Interviewer: The target is a DUF2218 domain-containing protein from Brevibacterium.

Target sequence: MTEDNAAVAQTPETPTSPVNHHIPHTVESRALVPTERPGRYGKQLAAHMGRKVPATWDEVTQTGVITFFDEAARARLAATDDGLDMTMTAIDAAALDRFEWVLGIHLIRFGAREDMECHWIRSDGAPGTSQTPHDLEERAKEKAAQKEAAQQQES

Starting nanobody, numbered sequentially: QVQLQESGGGLVQAGGSLRLSCAASGSIGEIFFMDWDRQAPGKQRELVATILPGGYKKYADSVKGRFTISRDNAKNTVYLQMNSLKPEDTAVYYCNAEVAGDRGGFYDYWGQGTQVTVSS

Designer: All structures and changes in binding here are predictions, not measurements.

Interviewer: Round one is E30T+F32E+E98Y. What do those residues touch?

Designer: Glu30 forms a salt bridge with target Arg139, Phe32 rests against target Trp101, Ile105 and His106, and Glu98 hydrogen-bonds to target His48 and His106. Predicted binding is greatly reduced, and no reliable pose emerges. Losing a charge pair, putting charge on a hydrophobic patch or disturbing the histidine bonds could each be responsible.

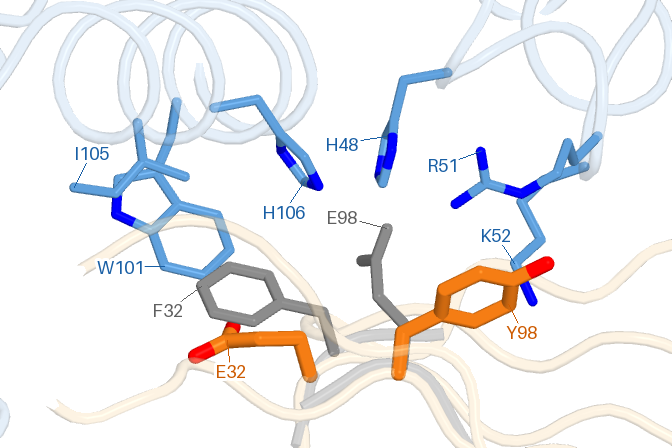
E98Y and F32E on the earlier pose near target His48, Trp101, Ile105 and His106, with old side chains gray, new ones orange and target residues blue. Each close-up shows one of several predicted models, with close polar atoms joined by dashes; the text counts only contacts that most of the models share.

Interviewer: What about A100S?

Designer: Ala100 lies against target Arg109. The change is predicted to be very harmful, leaving the binder's placement uncertain. A hydroxyl may be poorly accommodated here, though the contacts hardly explain so large an effect.

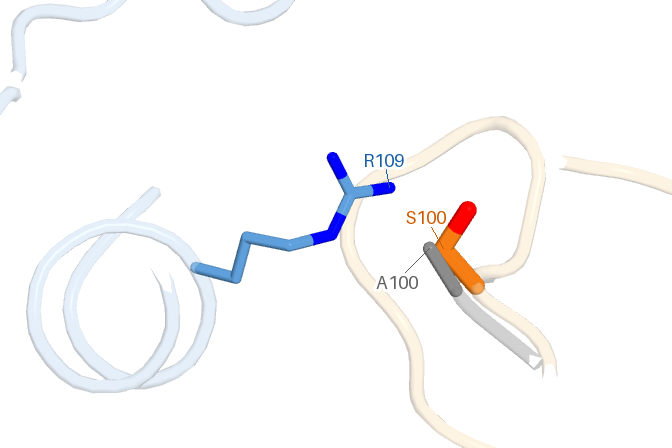
A100S overlaid on the earlier pose beside target Arg109.

Interviewer: And F33R?

Designer: Phe33 sits among target Met49, Lys52 and Phe69. The variant badly underperforms in silico and has no dependable pose. Arginine probably sacrifices aromatic packing while bringing positive charge close to that lysine.

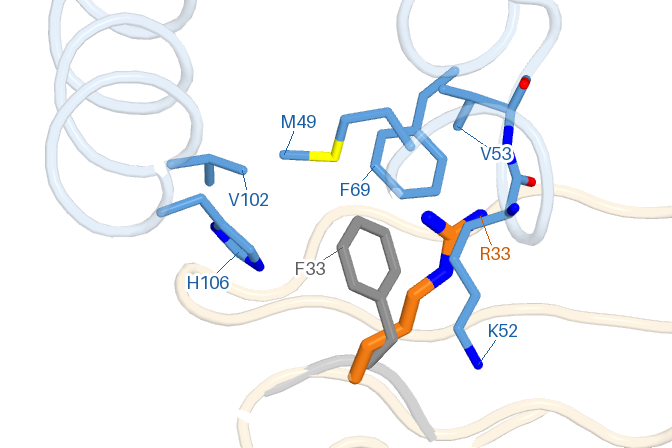
F33R on the earlier pose, among target Met49, Lys52 and Phe69.

Interviewer: How does D102Q fare?

Designer: Asp102, in CDR3, has no stable contact with the target. Predicted binding is reduced, and the pose becomes uncertain. The change removes a negative charge, but no contact accounts for the result.

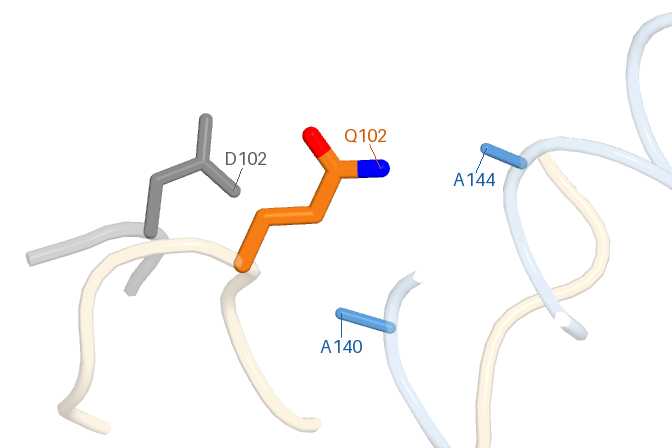
D102Q with target Ala140 and Ala144.

Interviewer: Round five is F33L.

Designer: This again replaces the ring touching target Met49, Lys52 and Phe69. The modelled interface deteriorates sharply, with no trustworthy placement. Since leucine is also hydrophobic, the site seems to need phenylalanine's size or flat shape. The starting design is still the current lead.

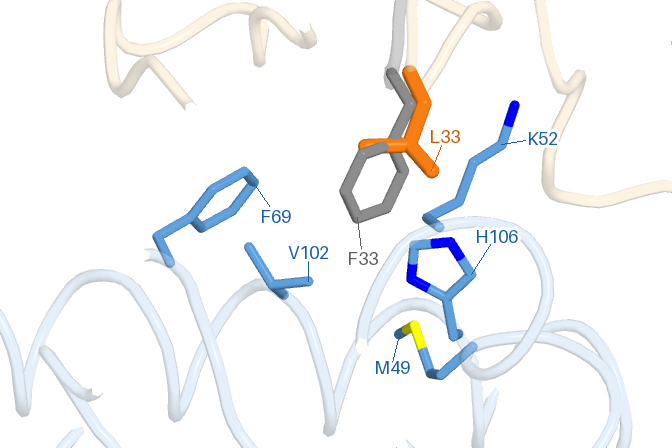
F33L superimposed on the earlier pose near target Met49, Lys52 and Phe69.

Interviewer: What happens with K58R?

Designer: Lys58, in CDR2, leans on target Phe69. Predicted binding is greatly improved, making this the current lead. Arg58 keeps that contact, adds target Val53 and Pro54, and hydrogen-bonds to the backbone of target Lys52. Its broad, flat guanidinium group probably lets it pack and donate a hydrogen bond at once. Elsewhere, binder Glu30 stops packing against target Arg139.

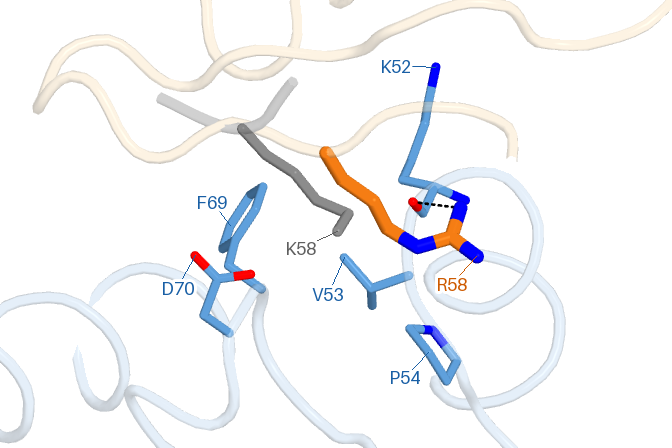
K58R beside target Lys52, Val53, Pro54 and Phe69.

Interviewer: Next comes S27N+Y56A.

Designer: Ser27 grazes target Lys147, while Tyr56 nestles against target Phe69, Ala72, Arg98 and Phe99. The pair is predicted to be strongly harmful. Asn27 gains a hydrogen bond to that lysine, and other contacts appear elsewhere, but Ala56 no longer reaches target Ala72 or Phe99. Losing the ring likely outweighs the gains, although neither change is tested alone.

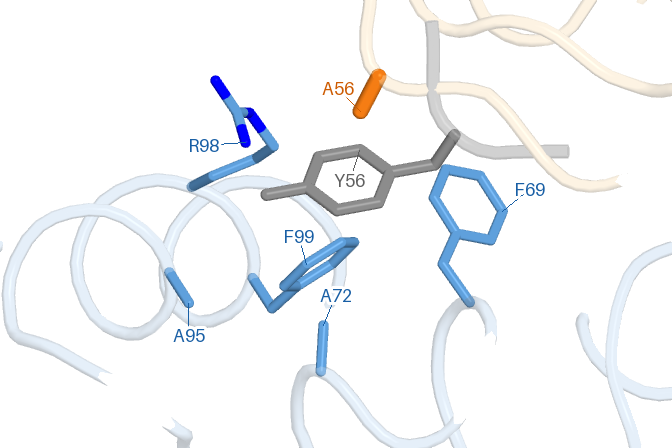
Y56A with target Phe69, Ala72, Arg98 and Phe99.

Interviewer: And F32S+A100L+F106Y?

Designer: Phe32 covers target Trp101, Ile105 and His106, Ala100 meets target Arg109, and binder Phe106 touches target His106 and Arg109. This variant heavily underperforms the current lead in silico and cannot be placed reliably. Serine may leave a hydrophobic surface uncovered, or the larger CDR3 side chains may crowd the helix.

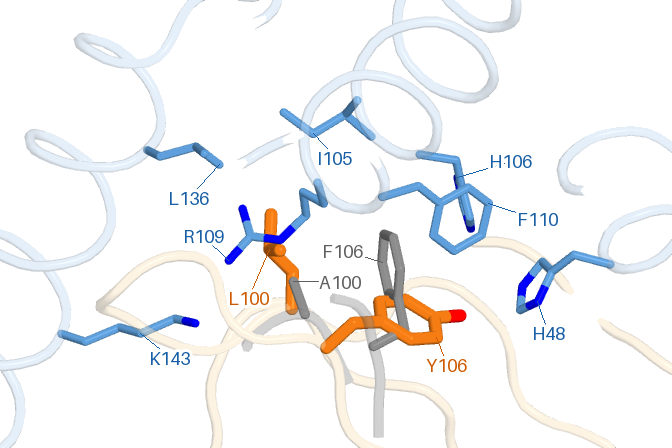
F106Y and A100L on the earlier pose near target His106, Arg109 and Phe110.

Interviewer: What does P53L do?

Designer: Pro53, in CDR2, only brushes target Arg98. Predicted binding is essentially unchanged, so the current lead stays. The Leu53 backbone hydrogen-bonds to that arginine, and binder Glu30 and Leu52 gain packing against target Arg139 and Val102, respectively. Extra contacts evidently need not mean a better prediction.

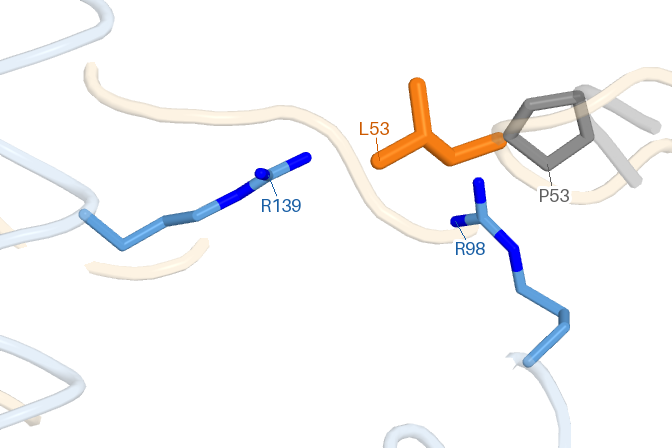
P53L with target Arg98 and Arg139.

Interviewer: Round ten is G55D+K57A.

Designer: Gly55 has no persistent target contact, and Lys57 just skims target Phe69. The modelled interface improves, and both changes enter the current lead. Neither new residue adds a contact, but binder Leu52 now meets target Val102, and the backbone of binder Pro53 hydrogen-bonds to target Arg98. A less positive CDR2 may sit more comfortably near that arginine.

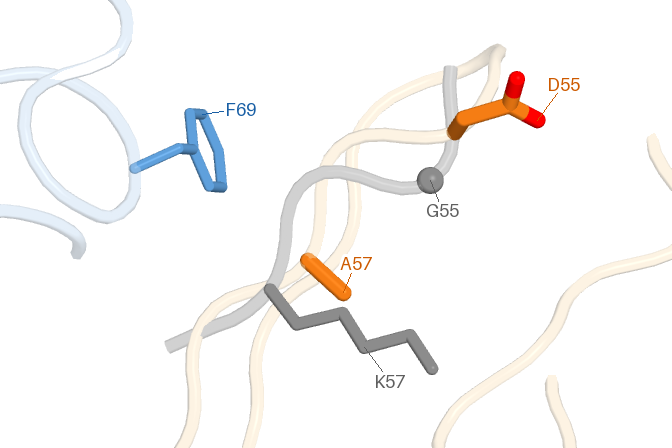
K57A and G55D with target Phe69.

Interviewer: How about R58I?

Designer: Arg58 bonds to the backbone of target Lys52 and lies along target Val53, Pro54 and Phe69. Predicted binding is severely reduced. Ile58 retains only the phenylalanine contact, and the backbone hydrogen bonds from binder Pro53 and Gly105 to target Arg98 and Arg109 disappear. A short, branched hydrocarbon presumably cannot replace arginine's reach or hydrogen bonding.

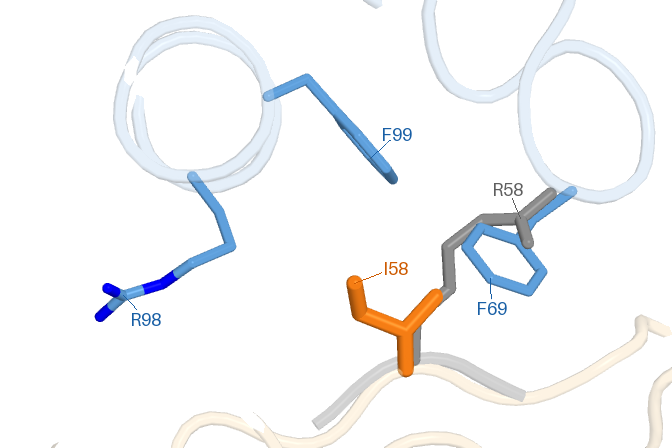
R58I, with the old binder laid onto the new pose, near target Phe69, Arg98 and Phe99.

Interviewer: And A100G+R103G?

Designer: Ala100 rests on target Arg109, and Arg103 scarcely reaches target Ala112. The pair is predicted to be harmless but brings no gain, so it is not kept. Each glycine only grazes the same partner, suggesting that neither original side chain is essential.

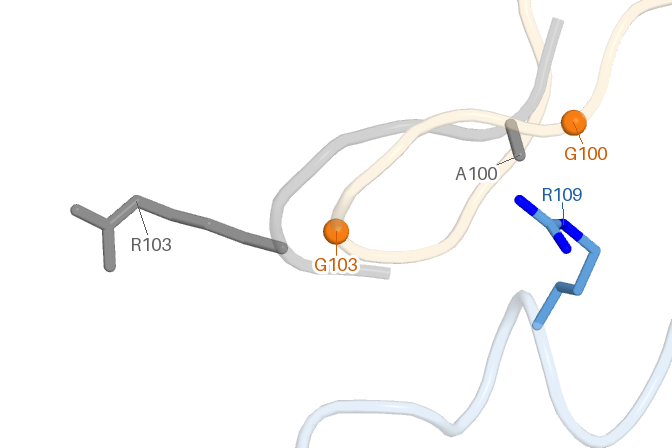
A100G and R103G near target Arg109.

Interviewer: What comes of A57T+R58M+F106V?

Designer: Ala57 brushes target Phe69, Arg58 holds target Lys52, Val53, Pro54 and Phe69, and binder Phe106 contacts target His106, Arg109 and Phe110. The modelled interface deteriorates greatly. Thr57 remains peripheral, Met58 preserves the packing without the hydrogen bond, and Val106 touches only target Arg109. Binder Gly105 also loses its backbone bond to that arginine, despite packing gains elsewhere. The missing bond at position 58 is a plausible cause, as with isoleucine, but this round cannot isolate it.

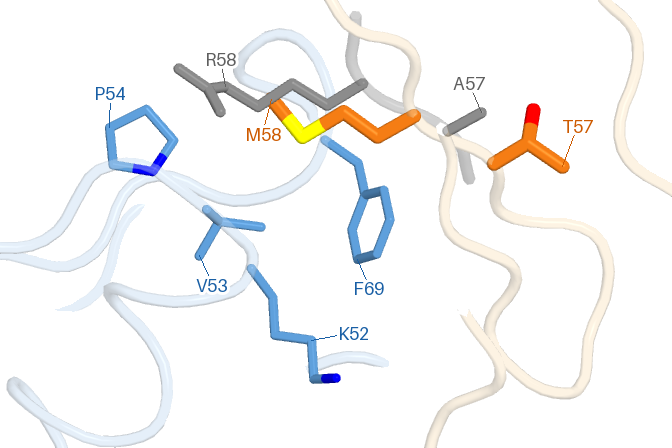
R58M and A57T beside target Lys52, Val53, Pro54 and Phe69.

Interviewer: Round fourteen is P53F+V99I+A100G.

Designer: Pro53 bonds through its backbone to target Arg98, Val99 makes no lasting contact, and Ala100 touches target Arg109. The combination outperforms the current lead in silico and replaces it. Phe53 lies against target Arg98, which gains a salt bridge with binder Asp55. Ile99 has no steady partner, and Gly100 skims target Arg109 and Lys143. Binder Glu30 regains packing with target Arg139, while binder Phe32 and Tyr56 lose theirs with target Trp101 and Arg98, respectively. Offering that arginine both a ring and a carboxylate may explain the gain, though credit belongs to the whole set.

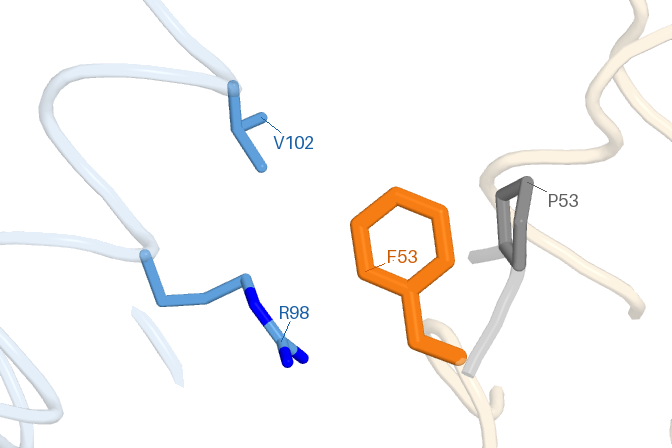
P53F beside target Arg98 and Val102.

Interviewer: What about E30Q+Y56K+R58A?

Designer: Glu30 pairs with target Arg139, Tyr56 sits against target Phe69, Ala72 and Phe99, and Arg58 engages target Lys52, Val53, Pro54 and Phe69. The set is predicted to be highly harmful, and no credible pose results. Removing a salt bridge, a ring and a hydrogen bond together probably strips away too much support.

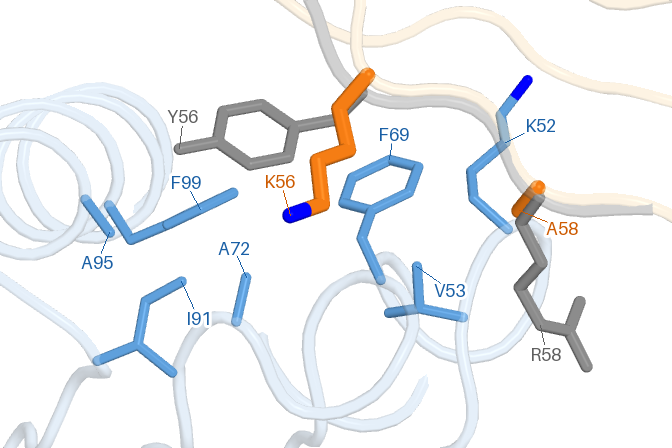
Y56K and R58A on the earlier pose near target Lys52, Phe69, Ala72 and Phe99.

Interviewer: And G29L+G54A+F106V?

Designer: Gly29 lightly touches target Lys143 and Gln146, Gly54 has no stable contact, and binder Phe106 meets target His106, Arg109 and Phe110. Predicted binding is improved, and all three changes are carried forward. Leu29 settles against target Arg139, Ala140 and Lys143, Ala54 still lacks a steady partner, and Val106 keeps the ring's partners while adding target His48. Binder Glu30 and Phe32 gain packing with target Trp101, and Phe32 also with target Arg109. Binder Leu52 loses target Phe99, and binder Asp102 loses a salt bridge to target Lys143. Leucine may help by covering helical surface that glycine cannot. Valine's contribution is unclear, since it also appears in a combination predicted to be harmful.

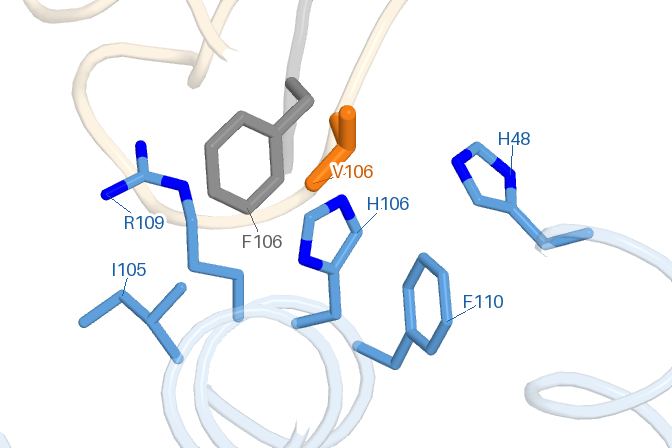
F106V among target His48, His106, Arg109 and Phe110.

Interviewer: Which design is best overall?

Designer: That one, which far outperforms the start in silico. It carries G29L+P53F+G54A+G55D+K57A+K58R+V99I+A100G+F106V.

Its sequence is: QVQLQESGGGLVQAGGSLRLSCAASGSILEIFFMDWDRQAPGKQRELVATILFADYARYADSVKGRFTISRDNAKNTVYLQMNSLKPEDTAVYYCNAEIGGDRGGVYDYWGQGTQVTVSS

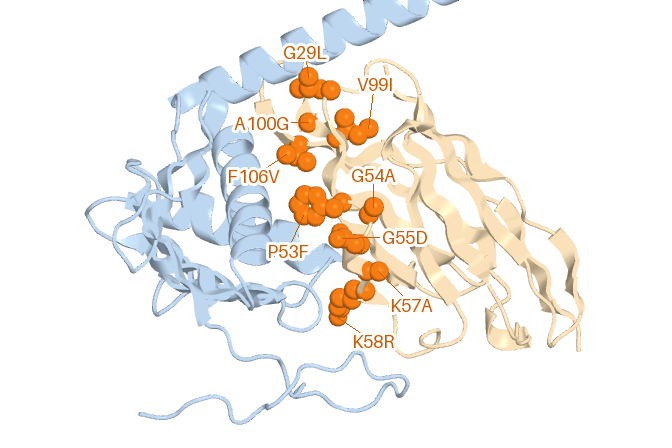
The final complex, with the target pale blue, the binder pale orange and side chains that differ from the start as orange spheres.

Interviewer: So what does this target want from a binder?

Designer: The predictions most clearly favor arginine at binder position 58, reaching the backbone of target Lys52, and phenylalanine at 33, against target Met49, Lys52 and Phe69. Combined changes suggest keeping aromatic Tyr56 near target Phe69 and Phe99, and Phe32 on the helix bearing target Trp101 and Ile105.

The models also match acidic binder residues to basic target ones: Glu30 with Arg139, Asp35 with Lys52, Asp55 with Arg98 and Asp108 with Arg51. Binder Glu98 hydrogen-bonds to target His48 and His106. Hydrophobic Leu29, Phe53 and Val106 suit the final modelled interface, though each is supported only as part of a group.

The predictions argue against leucine or arginine at binder position 33, side chains at 58 that cannot hydrogen-bond, and glutamine in place of Asp102. At position 100 they favor staying as small as alanine or glycine, since even serine is predicted to be very harmful.